A surface that mixes charged side chains with oily ones poses a chemical problem: a binder must cover the nonpolar patches while replacing the hydrogen bonds that polar groups lose when water is displaced. Subunit F of the A1AO H+ ATPase from Thermoplasmatales offered such a surface, spread across helices and loops. The binder was a nanobody of 122 residues. All structures and changes in binding described here were computed, and none was measured.

Target sequence: MNNICVIGERELITGFKLIGIGDAFEFKDKNDVLRIFNAKKYKYIFLSQSTERYFNENELNILKSSIDPLVIFVPMPGISEEESVFELAKRILGIDIGD

Starting nanobody: QVQLVESGGGLVQAGGSLRLSCAASGRTSSIYEIGWFRQAPGKERDIVAAIKWANGGTYYADSVKGRFTISRDNAKNTVYLQMNSLKPEDTAVYYCNALVWNRARGTYENSWGQGTQVTVSS

A model of the two together, with the target as the first chain:
Amino acid sequence: MNNICVIGERELITGFKLIGIGDAFEFKDKNDVLRIFNAKKYKYIFLSQSTERYFNENELNILKSSIDPLVIFVPMPGISEEESVFELAKRILGIDIGD
Amino acid sequence: QVQLVESGGGLVQAGGSLRLSCAASGRTSSIYEIGWFRQAPGKERDIVAAIKWANGGTYYADSVKGRFTISRDNAKNTVYLQMNSLKPEDTAVYYCNALVWNRARGTYENSWGQGTQVTVSS
């Protein structure tokens, strides 16, 4: 019974897996994201901010305005040394969905 | 700050080839990904191809797969888009874009070039 998935860079999905999110997918194509979104399997989709550029304006508006599933764009630090992906995932999940 | 300068656009006949260049300067170590986008008349700006700065991983939109190739010359901090088998449907303004990590703000920011026109005549 999975309410949550994460889609993004390999580092992002590894961090979410470390805190117990098993439905973690590496981003390869925006159509995979749209298929997951439209399947309505998850209540929350955590999507790397770096993927926004792959969606057209209409698609992005649909993702950003959705309530179910709720799409949360995660600013994954590409080369930041001050915050680990694990700590980022804990902070975001703790704030947005409750611990 | 990252600055991008495009070049290589122009007029070409259908079936022809063109190579676009995007020279990056400034804080290029903060670049995560360079992409080429295009905007045709009456259409939204859409991604065409992208290349990850660190590892060279590439992305292509379905409409250009097998015809376009994105590459990077590490020595010149320059990204190229080789466009082969051009079609009239490829006519657009092509923009280079860098996705740049802003450490102080904790977010990605976009840096855009000014665009270069590509016109493919039948």

Residues are numbered sequentially along each chain, without an antibody numbering scheme. At the outset, the nanobody's CDR1 and framework lay mainly against the target helix bearing Arg53 and Tyr54, while CDR3 reached toward the target loop around Met76. Each design was made by mutating the best nanobody so far, called the working design, and was compared with it.

With glutamate 33 to tyrosine, the nanobody was predicted to grip the target far worse. In CDR1, Glu33 had formed a salt bridge with the target's Arg53 and a hydrogen bond with its Tyr54. The variant could not be placed reliably on the target, probably because a bulky, neutral ring could not do the work of a carboxylate.

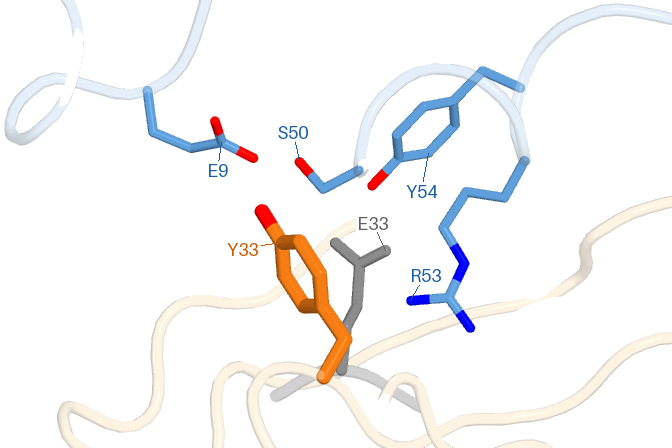
Glutamate 33 to tyrosine near the target's Arg53 and Tyr54, with the old side chain gray, the new one orange and target residues blue. Each close-up shows one of several predicted models, with close polar atoms joined by dashes; a bond that most other predictions lack is treated as absent in the text.

Tyrosine 32 to lysine, glycine 35 to serine, glycine 106 to asparagine and tyrosine 108 to phenylalanine together greatly weakened predicted binding. Tyr32 had hydrogen-bonded to the target's Glu9 and rested on its Ser50, and Tyr108 had bonded to the target backbone at Met76 and Gly78. Both glycines were peripheral contacts. Losing the tyrosine hydroxyls may have mattered, but no dependable structure emerged to apportion the blame.

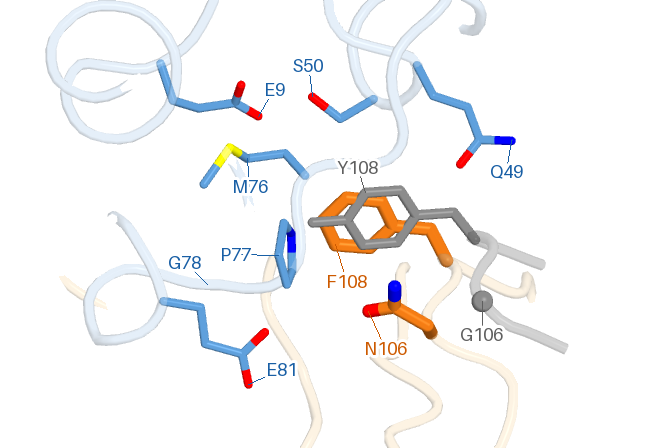
Tyrosine 108 to phenylalanine and glycine 106 to asparagine, with target residues including Gln49, Met76 and Gly78.

On changing threonine 107 to isoleucine, modelled binding dropped. This CDR3 threonine had hydrogen-bonded to the target's Gln49, which a hydrocarbon side chain cannot do. That offered a possible explanation, although the variant's position on the target was uncertain.

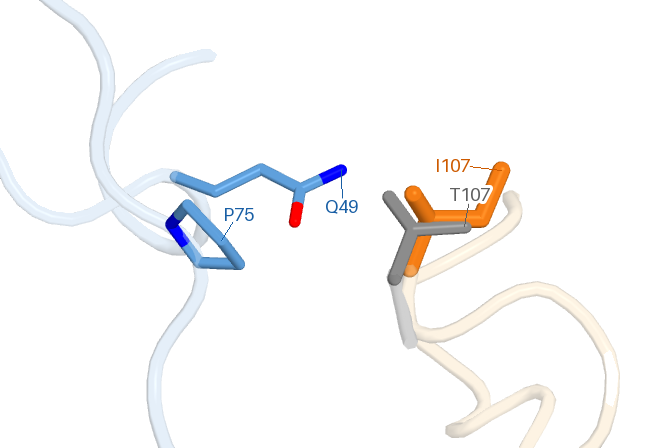
Threonine 107 to isoleucine beside the target's Gln49 and Pro75.

Tyrosine 108 to glutamate gave a much poorer predicted grip. The tyrosine had lain against the target's Gln49 and Met76 while bonding to the nearby backbone. Glutamate removed the ring and offered a negative charge to a methionine and backbone carbonyls, presumably a poor match. No trustworthy complex was obtained.

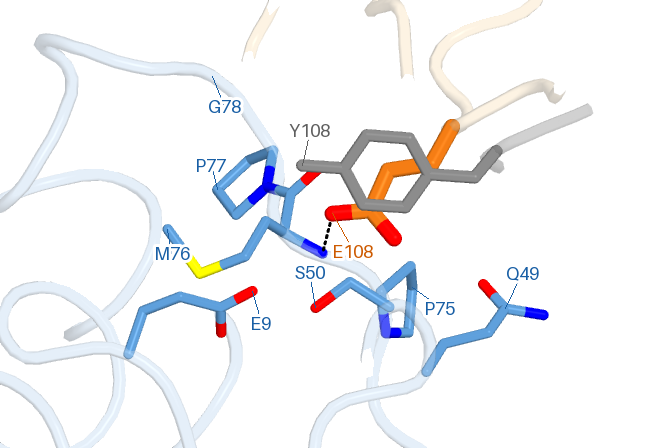
Tyrosine 108 to glutamate among the target's Gln49, Met76, Pro77 and Gly78.

The combined effect of tyrosine 59 to phenylalanine, leucine 99 to asparagine, arginine 103 to lysine and glycine 106 to leucine was to weaken computed binding severely. Tyr59 in CDR2 had leaned on the target's Tyr54. In CDR3, Leu99 had covered the target's Ser50 and Arg53, and Arg103 had paired with its Glu82. The ring at 59 and the charge at 103 survived, making polar Asn99 or the added bulk at 106 plausible suspects, but the binding geometry was unresolved.

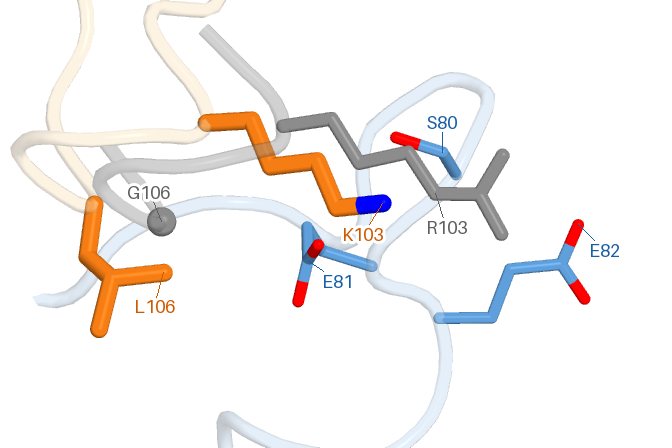
Arginine 103 to lysine and glycine 106 to leucine near the target's Ser80, Glu81 and Glu82.

With serine 30 to arginine, tyrosine 59 to lysine and asparagine 97 to arginine, predicted binding fell steeply. Ser30 had only grazed the target's Ile79, but Tyr59 had contacted its Tyr54, and Asn97 had hydrogen-bonded to its Arg53. An arginine at 97 would set like charges side by side. This remained conjecture, since the mutations came together and yielded no reliable structure.

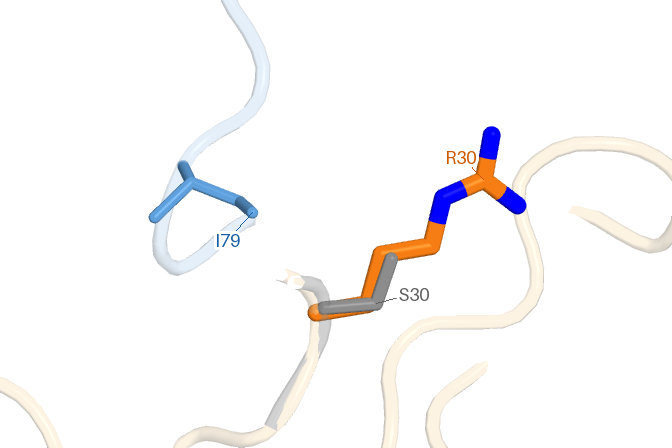
Serine 30 to arginine near the target's Ile79, with the variant overlaid on the earlier complex.

A design carrying serine 29 to alanine, tyrosine 59 to valine, leucine 99 to arginine and threonine 107 to asparagine was expected to hold the target far less well. Ser29 had contributed little contact, whereas valine shortened the side chain facing the target's Tyr54, and asparagine altered the partner of its Gln49. Arg99 may also have been repelled by the target's Arg53, on which leucine had rested. The complex was too uncertain to separate these effects.

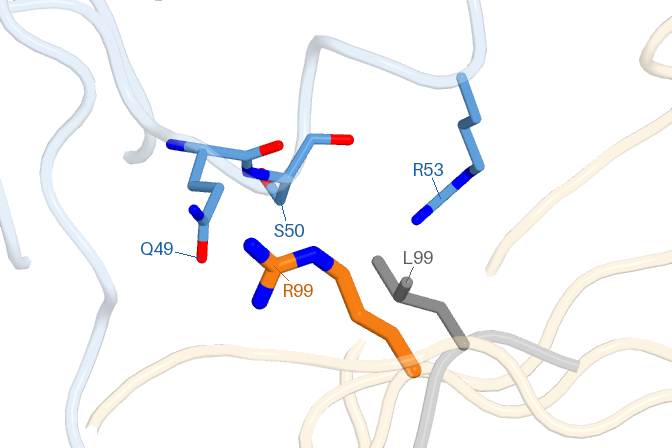
Leucine 99 to arginine beside the target's Gln49, Ser50 and Arg53.

Asparagine 97 to histidine, by itself, sharply weakened predicted binding. Asn97 sat at the base of CDR3, where its amide could accept a hydrogen bond from the target's Arg53. Histidine can also accept one, so its larger, rigid ring perhaps did not fit, though no convincing placement was found.

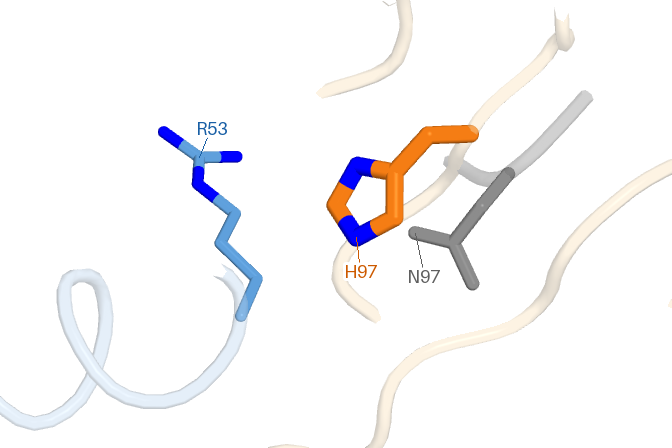
Asparagine 97 to histidine next to the target's Arg53.

After tryptophan 101 to leucine, arginine 103 to threonine and threonine 107 to asparagine, modelled binding declined. Trp101 had spanned the target's Pro75, Met76 and Pro77, whereas leucine reached only Met76. Thr103 lost the salt bridge to the target's Glu82, and Asn107 merely brushed its Gln49. The hydrogen bond to the target's Glu9 passed from the nanobody's Tyr32 to its Tyr108. Overall, CDR3 appeared to cover less of the site.

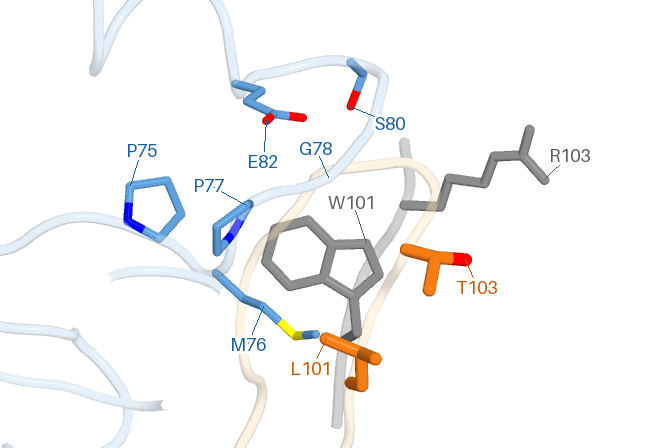
Tryptophan 101 to leucine and arginine 103 to threonine along the target's Pro75, Met76, Pro77 and Glu82.

With tyrosine 32 to phenylalanine, isoleucine 34 to valine, leucine 99 to phenylalanine and tyrosine 108 to tryptophan, the nanobody was predicted to grip the target better. Phe32 gave up the bond to the target's Glu9 but gained contact with its Met76. Phe99 kept leucine's partners and extended to the target's Gln49 and Met76. Trp108 spread onto the target's Gly78 and Ile79 and bonded to its backbone at Met76 and Pro77, while Val34 remained marginal.

The nanobody's Trp101 left its former patch, but aromatic rings now gathered around the target's methionine, whose polarizable sulfur suits such neighbors. This may explain the gain, although no mutation was isolated. All four entered the working design.

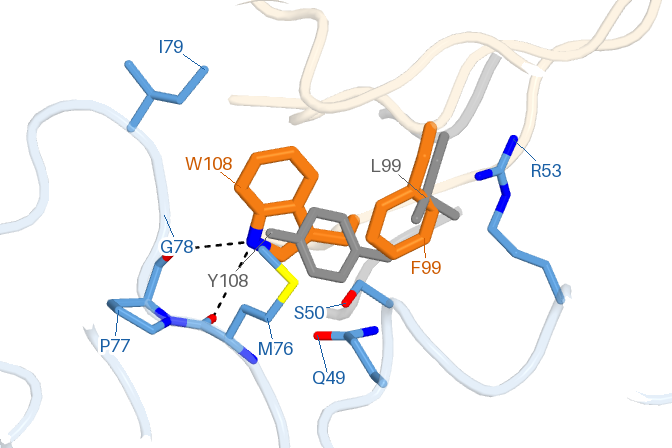
Tyrosine 108 to tryptophan and leucine 99 to phenylalanine around the target's Gln49, Arg53, Met76 and Ile79.

Glutamate 33 to tyrosine, valine 34 to isoleucine, phenylalanine 99 to glutamine and asparagine 110 to serine together weakened predicted binding drastically. Positions 34 and 110 had only skimmed the target's Arg53, but the other mutations removed its salt-bridge partner and the ring covering it. The complex became indeterminate, as it had with Tyr33 alone.

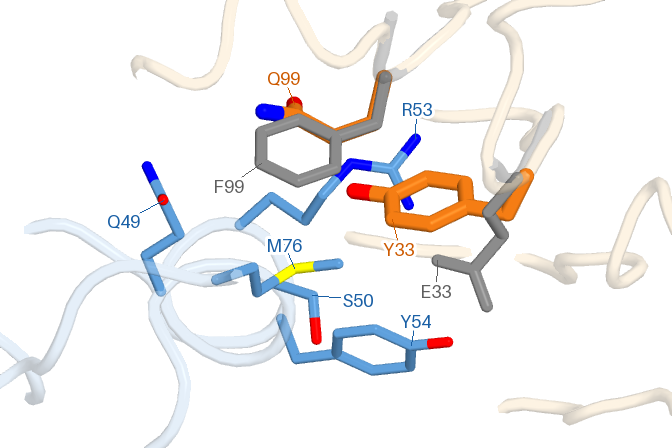
Glutamate 33 to tyrosine and phenylalanine 99 to glutamine near the target's Arg53, Tyr54 and Met76, with the variant overlaid on the earlier complex.

On changing tryptophan 53 to methionine in CDR2, computed binding dropped. Neither side chain touched the target consistently, so the contacts did not explain the result.

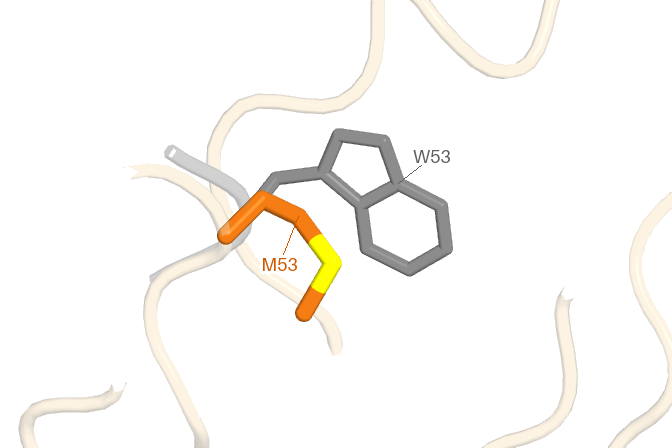
Tryptophan 53 to methionine, with no target residue close enough to be drawn.

Threonine 28 to isoleucine, alanine 54 to valine and alanine 104 to glycine improved the predicted grip. None of these positions had made lasting contact, and 28 and 104 still made none. In CDR2, however, Val54 now met the target's Phe86, Ala89 and Lys90, and the nanobody's Phe32 reached Ala89, Ile92 and Leu93 on the same target helix. Burying this largely nonpolar face probably outweighed the contacts that the nanobody's Trp101 and Trp108 lost. Valine could not be credited alone, and all three mutations were retained.

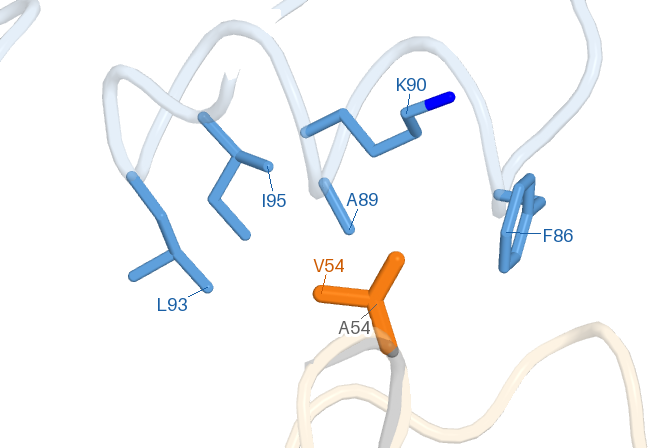
Alanine 54 to valine by the target's Phe86, Ala89 and Lys90, with the earlier binder superimposed on the new complex.

The effect of arginine 103 to tyrosine was to strengthen predicted binding. By this stage Arg103 no longer paired with the target's Glu82, and instead bonded to its backbone at Ser80 and Glu83. Tyrosine kept the Glu83 bond and lay along the target's Ile79, Ser80 and Glu81, apparently adding surface without sacrificing a salt bridge. Nearby, the nanobody's Trp101 gained a bond to the target's Ile79 backbone, and Trp108 traded Ile79 for the target's Gln49 and Val85. Tyr103 joined the working design.

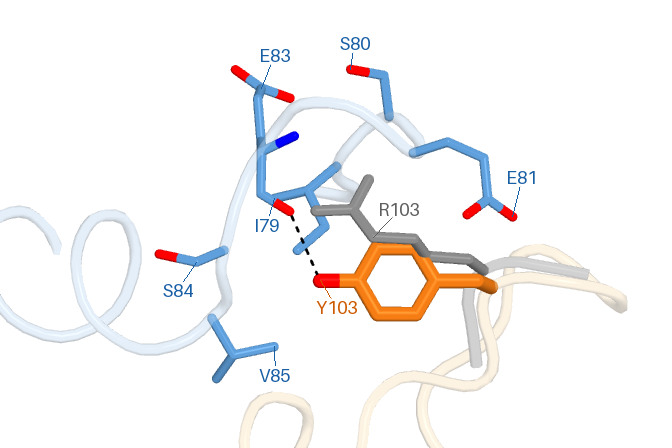
Arginine 103 to tyrosine along the target loop bearing Ile79, Ser80, Glu81 and Glu83.

With valine 54 to alanine, phenylalanine 99 to leucine and tyrosine 103 to arginine, modelled binding fell markedly. Ala54 and Arg103 made no persistent contact, Leu99 no longer reached the target's Gln49 or Met76, and the nanobody's Phe32 withdrew from the target's Ala89 and Leu93. These reversions supported the value of the three residues as a group.

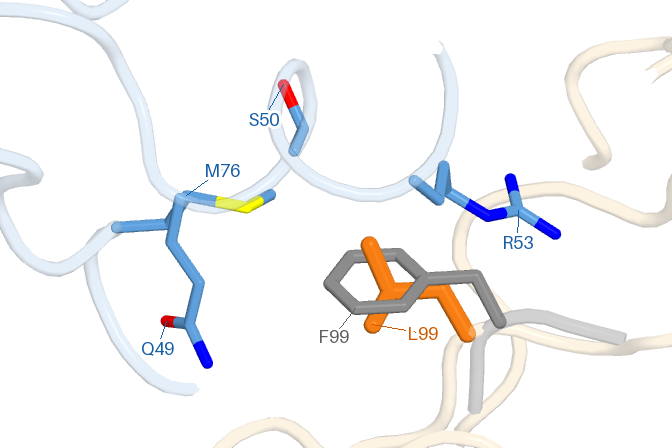
Phenylalanine 99 to leucine beside the target's Gln49, Ser50, Arg53 and Met76.

Glutamate 33 to asparagine, phenylalanine 99 to tyrosine and tyrosine 103 to leucine gave a far weaker predicted hold. Asparagine lacked the charge that had paired with the target's Arg53, Tyr99 brought a hydroxyl into a closely packed spot, and Leu103 could not offer a side-chain hydrogen bond. Without a credible structure, the lost salt bridge was only the likeliest cause.

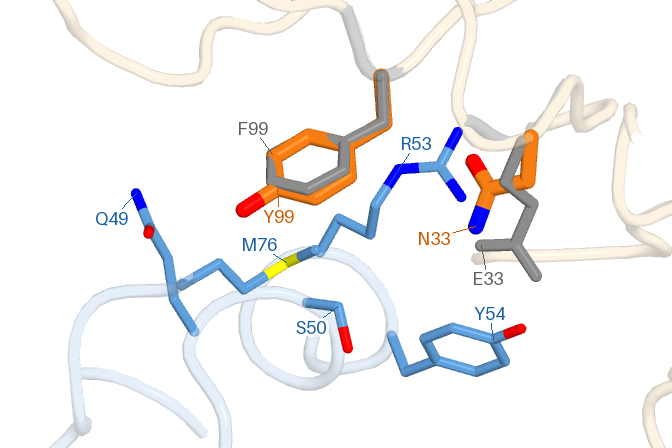
Phenylalanine 99 to tyrosine and glutamate 33 to asparagine near the target's Arg53, Tyr54 and Met76, with the variant overlaid on the earlier complex.

Threonine 107 to isoleucine, applied to the current working design, weakened predicted binding. Here neither residue was in regular contact with the target, so a lost bond to its Gln49 could not account for both results with this mutation. The nanobody's Phe32 and Lys52 both left the target's Leu93, suggesting an indirect effect, perhaps through the shape of CDR3.

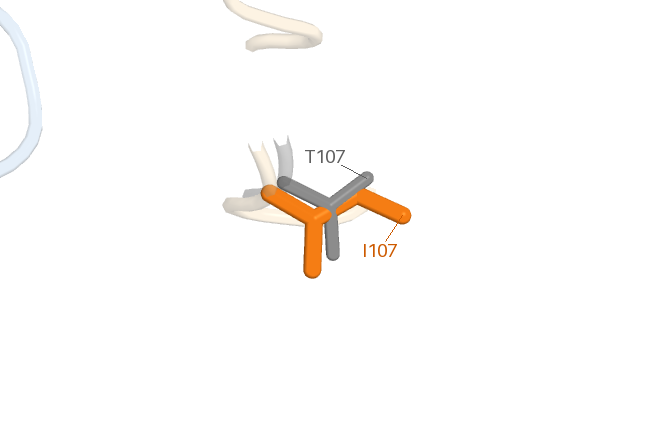
Threonine 107 to isoleucine, with no target residue within drawing range.

The best design overall was the one that introduced Tyr103, which also carried Ile28, Phe32, Val34, Val54, Phe99, Gly104 and Trp108. It was predicted to bind far better than the starting nanobody, and its interface was modelled with confidence.

Final nanobody: QVQLVESGGGLVQAGGSLRLSCAASGRISSIFEVGWFRQAPGKERDIVAAIKWVNGGTYYADSVKGRFTISRDNAKNTVYLQMNSLKPEDTAVYYCNAFVWNYGRGTWENSWGQGTQVTVSS

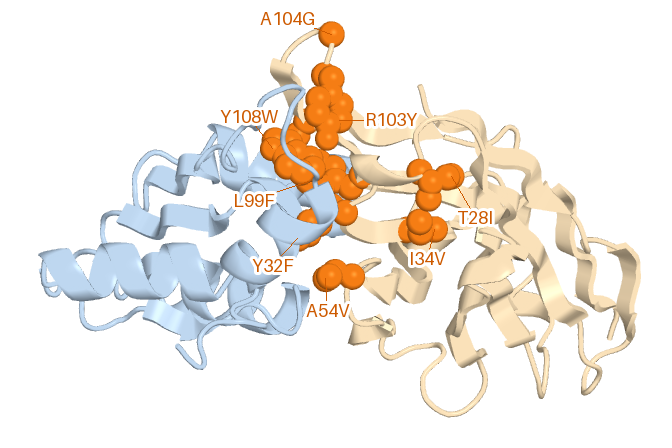
The whole final complex, with the target pale blue, the nanobody pale orange and side chains that differ from the start shown as orange spheres.

The predictions favored a polar anchor surrounded by broad nonpolar contact. The target's Arg53 was best served by a carboxylate at nanobody position 33 and a small amide at 97, with the framework's Phe37 alongside. Its Tyr54 lay against the nanobody's Ile47 and Tyr59. Around the target's Met76, the favored set was phenylalanine at 32 and 99 and tryptophan at 108. The following target loop suited tryptophan at 101 and tyrosine at 103, rings that can both pack and hydrogen-bond to backbone, while the helix bearing Ala89 suited valine at 54. Of these substitutions, only Tyr103 showed its benefit in isolation.

The predictions argued against removing the charge at 33, enlarging 97 or placing glutamate at 108, and, less directly, against polar or positive residues at 99. They also favored keeping the nanobody's Trp53 and Thr107, even though neither held steady contact with the target in the final complex.